# Side-chain replacements in a minibinder against 5-formyltetrahydrofolate cyclo-ligase

The target was 5-formyltetrahydrofolate cyclo-ligase from Candidatus Atribacteria bacterium HGW-Atribacteria-1.

Target sequence: MSIKMGKNIFVPIILPECINLAPSKIFDFDIELEKGKKGILEPKKEYYRLFPTENIDLIIVPGVAFDLSGNRIGRGFGYYDNFLRKVRSSAKIIALAFEMQIVKKIITDKNDILVHKIITEKRIINSI

Starting binder sequence: MTDEQIKKAKESLRKIQTDPDYLEELLAARTSEDLKDFAAAAKQVGIFIQGIDDDFLKRDWSQ

Predicted starting complex, target first:
């Protein structure tokens, strides 16, 4: 008999002292989230539940575009690039993208962390 | 995101929290409409997950 549990879900919060994302645990997506600036959902401050970045197993990264090598174009603020350098080496970094977001080549900084897998409605791309 | 897209995204996130197989099934699907709604939501919020079975993470998803 196998006892499997559901997953713990975290969303990013921005810590006030630096341009860094931190995981914040969410239990109730109706009560604990509010529309932030630009209409993006974020936790209400009374529900901030900081969690160690190195204990996250899977990161689903946002992006505007991705290439077959795992490079990513975000919104240009560097928050995810800084965050991804802090995750443990065994964590998986994936993107969920539409096929139209897959482009031929993206030029990035050598210090940027690559996405490991990109999953589209048509295929799974193993980048690294 | 529309209010309807937000509602669908929250439903998917709740299933990830409560159904131990849902995330694996969602990420294994290649053409699911549920994957499209979830992907749209994940792009707006950013999602980090803990409690994933190592066997799932080791699978070859490329086939």
């Amino acid at each position: 008999m196998s006892i499997k549990m559901g997953k713990n879900i975290f969303v990013p919060i921005i810590l006030p002292e630096c341009i860094n994302l931190a995981p914040s645990k969410i239990f109730d997506f109706d009560i604990e989230l509010e529309k932030g600036k630009k209409g993006i959902l974020e936790p209400k401050k009374e529900y901030y539940r900081l969690f160690p970045t190195e204990n996250i197993d899977l990161i689903i990264v946002p992006g505007v575009a991705f290439d077959l090598s795992g490079n990513r174009i975000g919104r240009g603020f560097g928050y995810y690039d800084n965050f991804l350098r802090k995750v443990r080496s065994s964590a998986k970094i994936i993107a969920l993208a539409f096929e139209m977001q897959i482009v031929k080549k993206i030029i990035t900084d050598k210090n940027d962390i690559l996405v490991h897998k990109i999953i589209t409605e048509k295929r799974i791309i193993n980048s690294i | 995101m529309t209010d309807e897209q937000i509602k669908k995204a929250k439903e998917s996130l709740r299933k990830i929290q409560t159904d131990p197989d849902y995330l694996e099934e969602l990420l294994a699907a290649r053409t699911s409409e549920d994957l499209k709604d979830f992907a749209a939501a994940a792009k707006q919020v950013g999602i980090f997950i803990q409690g994933i079975d190592d066997d799932f993470l080791k699978r070859d998803w490329s086939q």

All structures were predicted, and every outcome came from comparing computed interface scores rather than from measurement.

(1) Q50H was predicted to be neutral, and the starting binder remained the working design. On the binder's strand, histidine preserved the backbone pairing with target N8 and the packing against F10 and F51. It exchanged glutamine's additional hydrogen bond to N8 for bonds to target D57 and the N55 backbone, apparently an even trade.

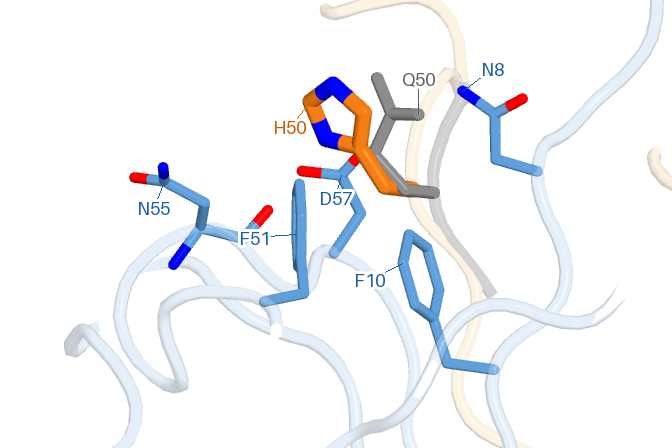
Q50H with target N8, F10, F51, N55 and D57, showing the old side chain in gray, the new one in orange and target residues in blue. These views use one predicted model apiece and draw its polar contacts as dashes; the description keeps to bonds found in a majority of the models.

(2) V45M improved the modelled interface and entered the working design. In the loop before the strand, valine had touched only target V11. Methionine also reached target L41 and made a backbone hydrogen bond to Y80, although binder K43 lost its bond to target Q101. The longer, flexible side chain probably helped by spanning both hydrophobic residues.

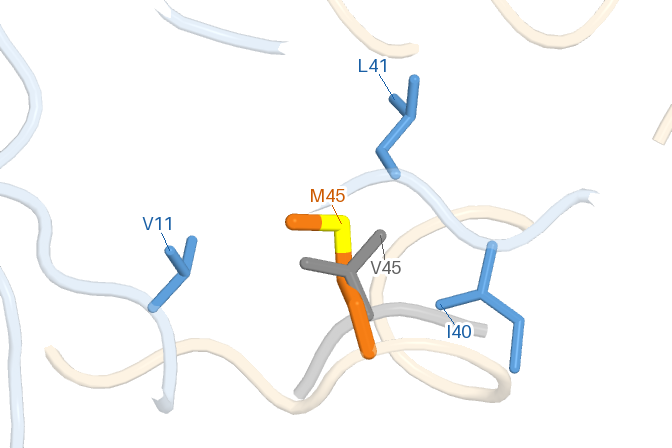
V45M with target V11, I40 and L41.

(3) S32N made no appreciable difference in silico and was not retained. Neither polar side chain held a steady target contact from this loop position. Binder K43 regained its hydrogen bond to target Q101 without evident benefit.

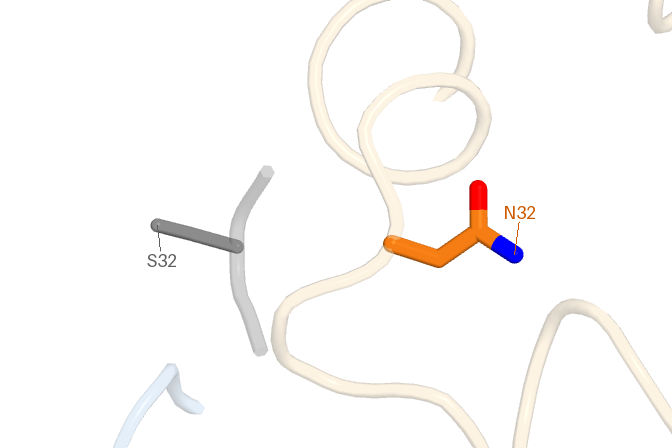
S32N, with the old binder laid onto the new pose and no target residue near enough to draw.

(4) Q17A scored level with the working design and was set aside. Shortening this helix 1 residue removed hydrogen bonds to the backbone of target I26 and F27, along with packing against I9. Alanine still touched target F29 and formed a backbone bond with K7, which may have compensated.

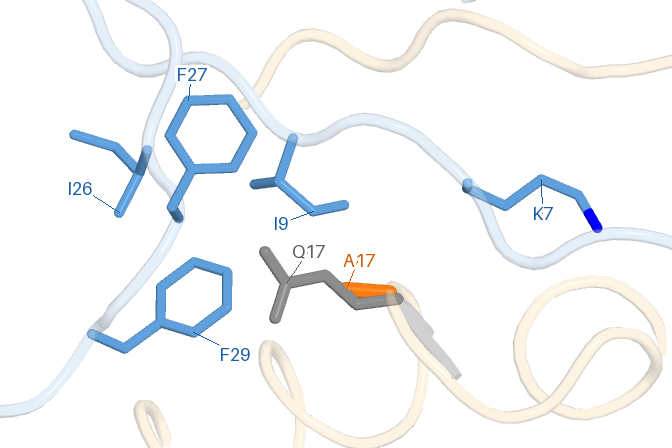
Q17A with target K7, I9, I26, F27 and F29.

(5) P20K left predicted binding essentially unchanged, so proline stayed in the loop after helix 1. Lysine, which unlike proline has a backbone amide hydrogen, added a backbone bond with target M5. Possibly offsetting this, target K4 lost both its contact with this position and its salt bridge to binder D21.

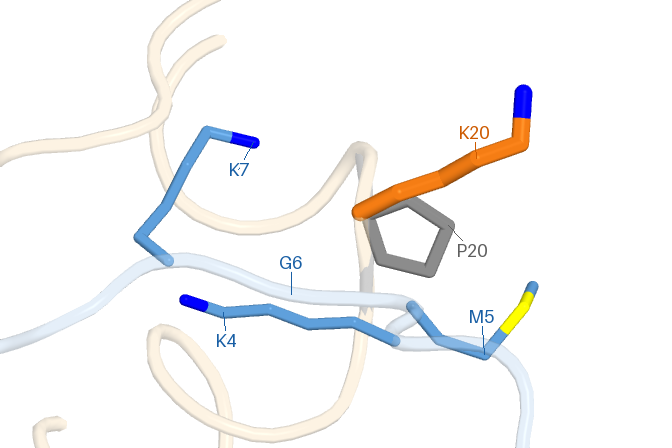
P20K with target K4, M5, G6 and K7.

(6) The L57F/S62L mutant outperformed the working design in silico and succeeded it. In helix 4, phenylalanine kept the contact with target K92 and shifted from acidic D57 to nonpolar L58. Binder S62 had only grazed target N126, whereas leucine lay against target K117 and bonded to it through the backbone. Better nonpolar packing, including along the lysine stems, plausibly explained the gain, but neither replacement was tested alone.

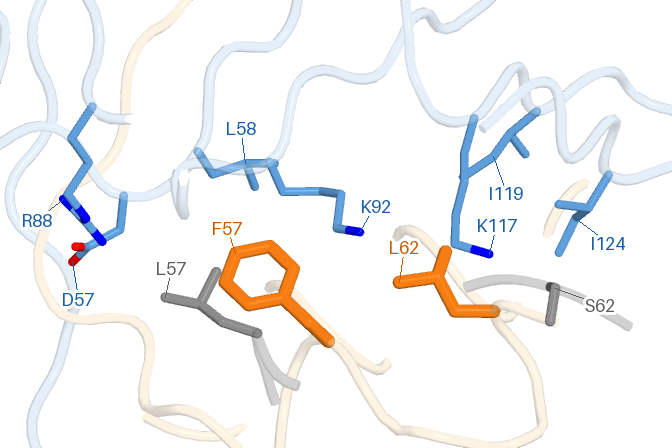
L57F/S62L with target D57, L58, K92, K117 and nearby residues.

(7) With R30K/F38W the modelled interface deteriorated, and both replacements were discarded. Binder R30, in a loop, had rested against target I119, T120, E121 and R123; lysine kept the charge but made no steady contact. In helix 3, tryptophan retained phenylalanine's contact with target L96 but lost I60. Either the missing arginine contacts or a poorer fit of the larger ring could have been responsible.

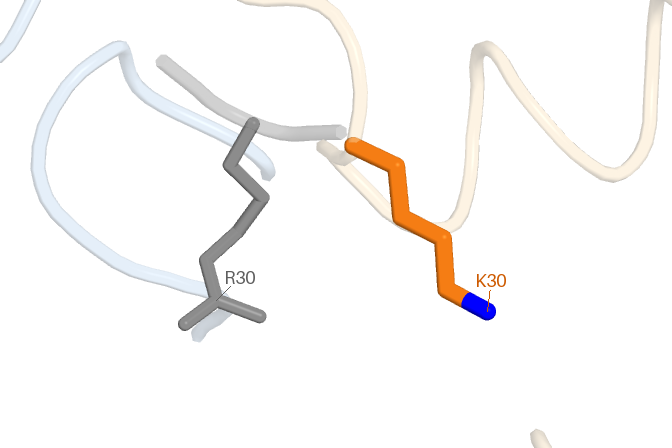
R30K, with the old binder laid onto the new pose and no target residue within drawing range.

(8) I6F/Q44K was neutral by the score and was not adopted. Both original residues had merely brushed the target. Phenylalanine in helix 1 now met target K35, G39, I40 and L41, and lysine in helix 3 met I40. However, binder K10, L13 and R14 lost contacts with target D30, I9 and F29, respectively, perhaps cancelling the added packing.

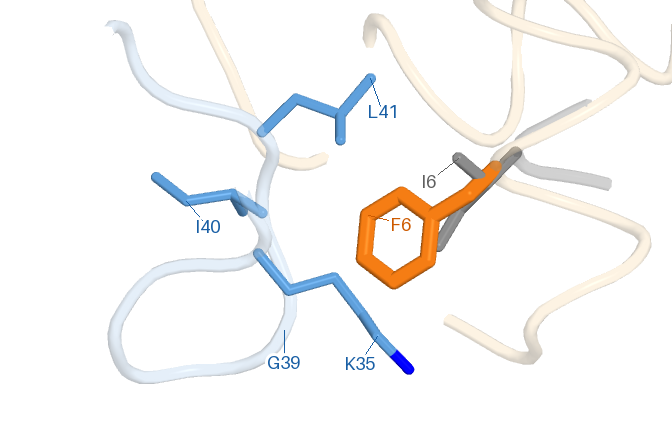
I6F with target K35, G39, I40 and L41.

(9) Q50T was predicted neither to boost nor to diminish binding, and glutamine was kept. Threonine, a β-branched residue well suited to strands, preserved the bonds to target N8 and the packing against F10 and F51. An extra contact with target I56 brought no discernible advantage.

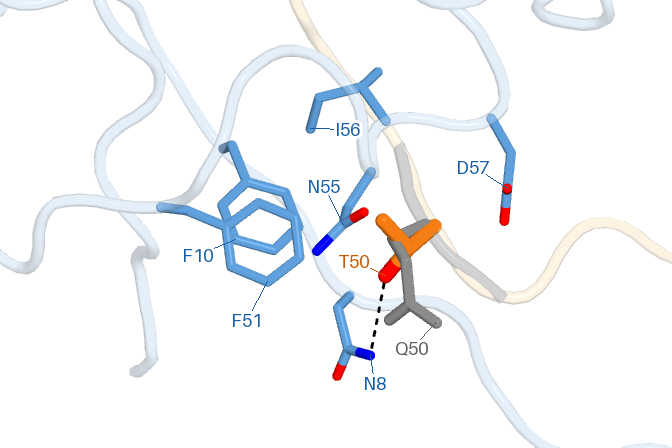
Q50T with target N8, F10, F51, N55, I56 and D57.

(10) F48I matched the working design in silico and was not carried forward. Isoleucine maintained the strand's backbone bond with target F10 and still occupied the hydrophobic pocket formed by F10, P12, P23, I56 and F83. It no longer reached target V11, I59 or Y80, suggesting that partial filling sufficed.

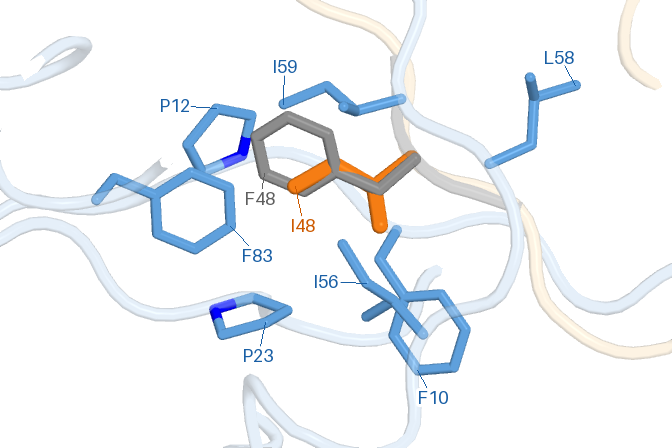
F48I with target F10, P12, P23, I56, L58, I59 and F83.

(11) I47R/F48I was predicted to be strongly deleterious and was rejected. The original strand residues had paired with the backbone of target I60 and F10, but the mutant could not be placed reliably, leaving its contacts unknown. Because F48I alone had been tolerated, the likely cause was I47R, by itself or in combination. A long, charged side chain in these nonpolar surroundings may have disrupted strand pairing.

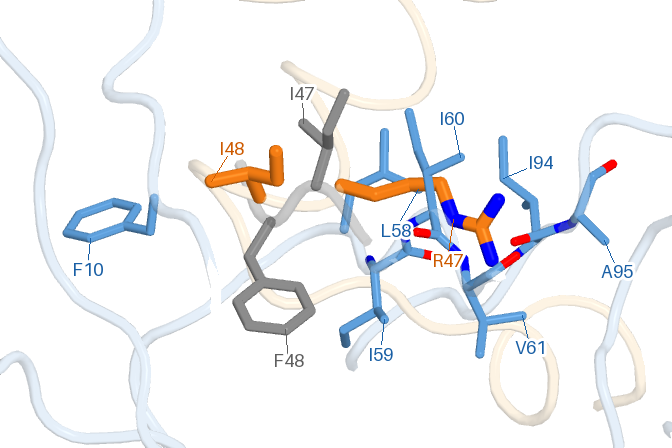
I47R/F48I laid onto the earlier design's pose, with target F10, L58, I59, I60, V61, I94 and A95.

(12) F48M/Q50S left the modelled interface about as favorable as before, and neither replacement was kept. Methionine reproduced the phenylalanine contacts except that with target Y80, while serine retained glutamine's contacts with target N8, F10 and F51. Intact backbone pairing and a nonpolar pocket occupant probably accounted for the tolerance.

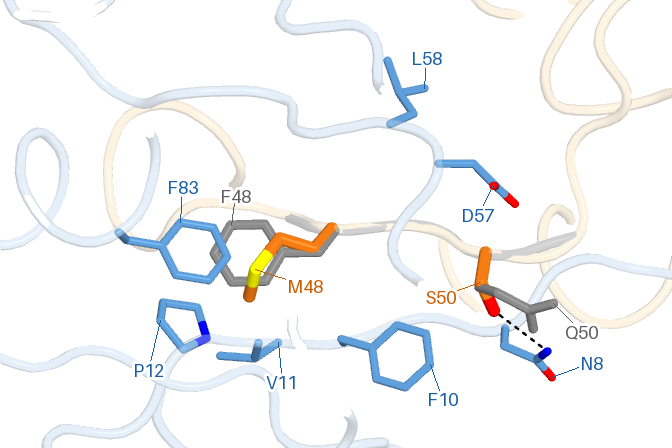
F48M/Q50S with target N8, F10, V11, P12, D57, L58 and F83.

(13) The I52V mutant was equivalent by the score, so the working design stood. In the loop after the strand, valine kept the contact with target K7 and the backbone bond to D57, while its packing moved from D57 to L58. Isoleucine's extra carbon appeared dispensable.

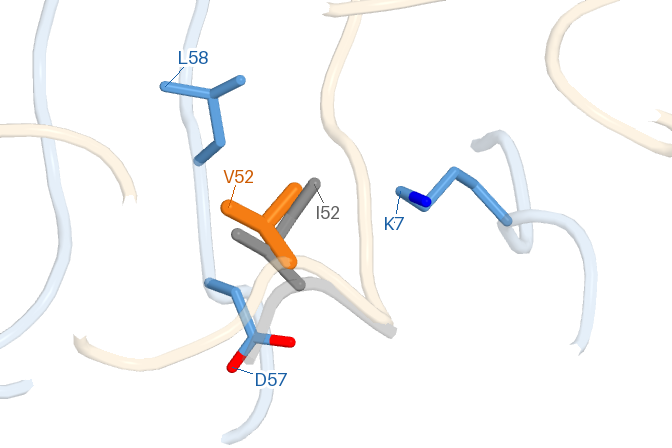
I52V with target K7, D57 and L58.

(14) L35F was predicted to boost binding and was incorporated. Leucine in helix 3 had scarcely reached target L96, whereas phenylalanine packed against L96, I119 and T120. The larger ring probably covered an underused, largely hydrophobic patch. Elsewhere, binder M1 gained backbone bonds to target K35 and G39, and binder K10 touched target L41.

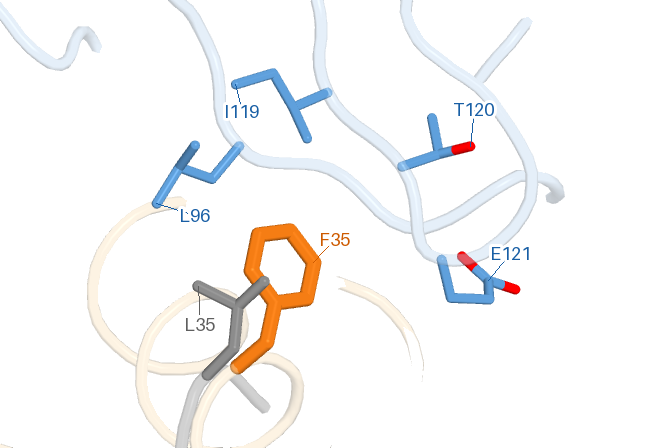
L35F with target L96, I119, T120 and E121.

(15) The K43T/D60L mutant was superior by the score and became the working design. In helix 3, threonine gave up lysine's packing against target F98 and Q101, kept the backbone bond with G63, and added hydrogen bonds to Q101 and the G63 backbone. In helix 4, aspartate had lacked a steady target partner, while leucine engaged target K117 through packing and a backbone bond. The short polar side chain and the new nonpolar contact may both have helped, but their effects were not separated.

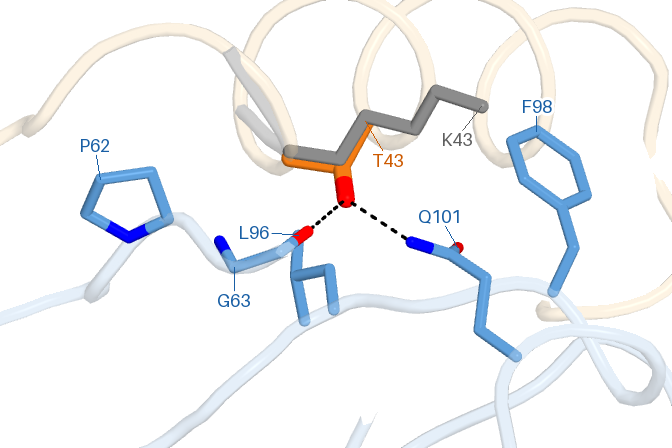
K43T with target P62, G63, L96, F98 and Q101.

(16) R14K/I52V was predicted to be neutral and was not retained. Lysine in helix 1 preserved the salt bridge with target D30 but lost arginine's contact with F29. Valine again kept target K7 and the backbone bond to D57, this time packing against D57 instead of L58. Conserving charge at one site and nonpolar character at the other seemed sufficient.

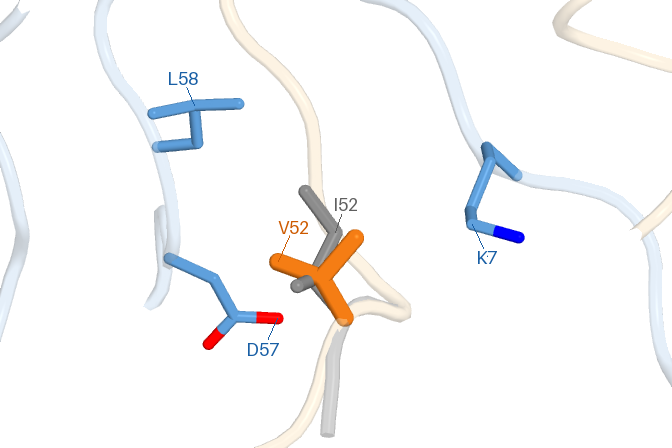
I52V with target K7, D57 and L58.

The best design overall was mutant 15, which carried L35F/K43T/V45M/L57F/D60L/S62L. It far outperformed the starting binder in silico, and its interface was predicted with confidence.

Final binder sequence: MTDEQIKKAKESLRKIQTDPDYLEELLAARTSEDFKDFAAAATQMGIFIQGIDDDFFKRLWLQ

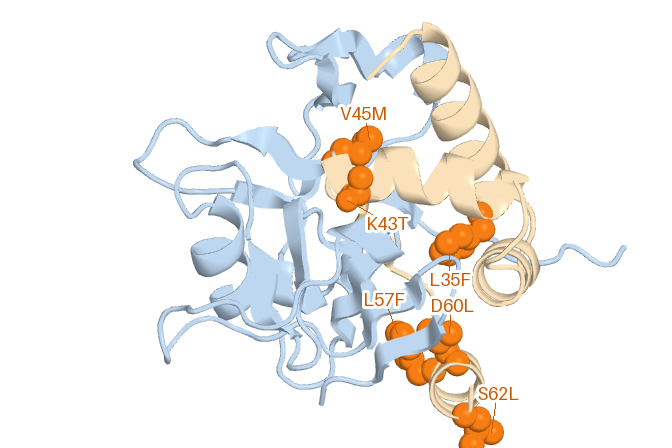
The final complex, with the target in pale blue, the binder in pale orange and side chains differing from the start as orange spheres.

The predictions favored a binder whose strand, residues 47–50, paired with the target backbone at N8, F10, D57, L58 and I60. Isoleucine suited binder position 47, position 48 accepted phenylalanine, isoleucine or methionine, and position 50 tolerated varied polar side chains. Helix 1 covered target I9 and F29 and offered positive charge to D30, although binder Q17 could be shortened without evident cost.

Around this core, the predictions favored larger hydrophobic side chains that reached nearby nonpolar surface: methionine at binder position 45 against target V11 and L41, and phenylalanine at 35 against target L96 and I119. As pairs, they also favored binder F57 with L62, and T43 with L60. These placed nonpolar groups against target L58, K92 and K117, and a small hydroxyl-bearing residue beside target G63 and Q101. The changes to avoid were arginine at binder position 47, at least alongside F48I, and the combination R30K/F38W. Added contacts did not by themselves ensure better predicted binding, particularly when others were lost elsewhere.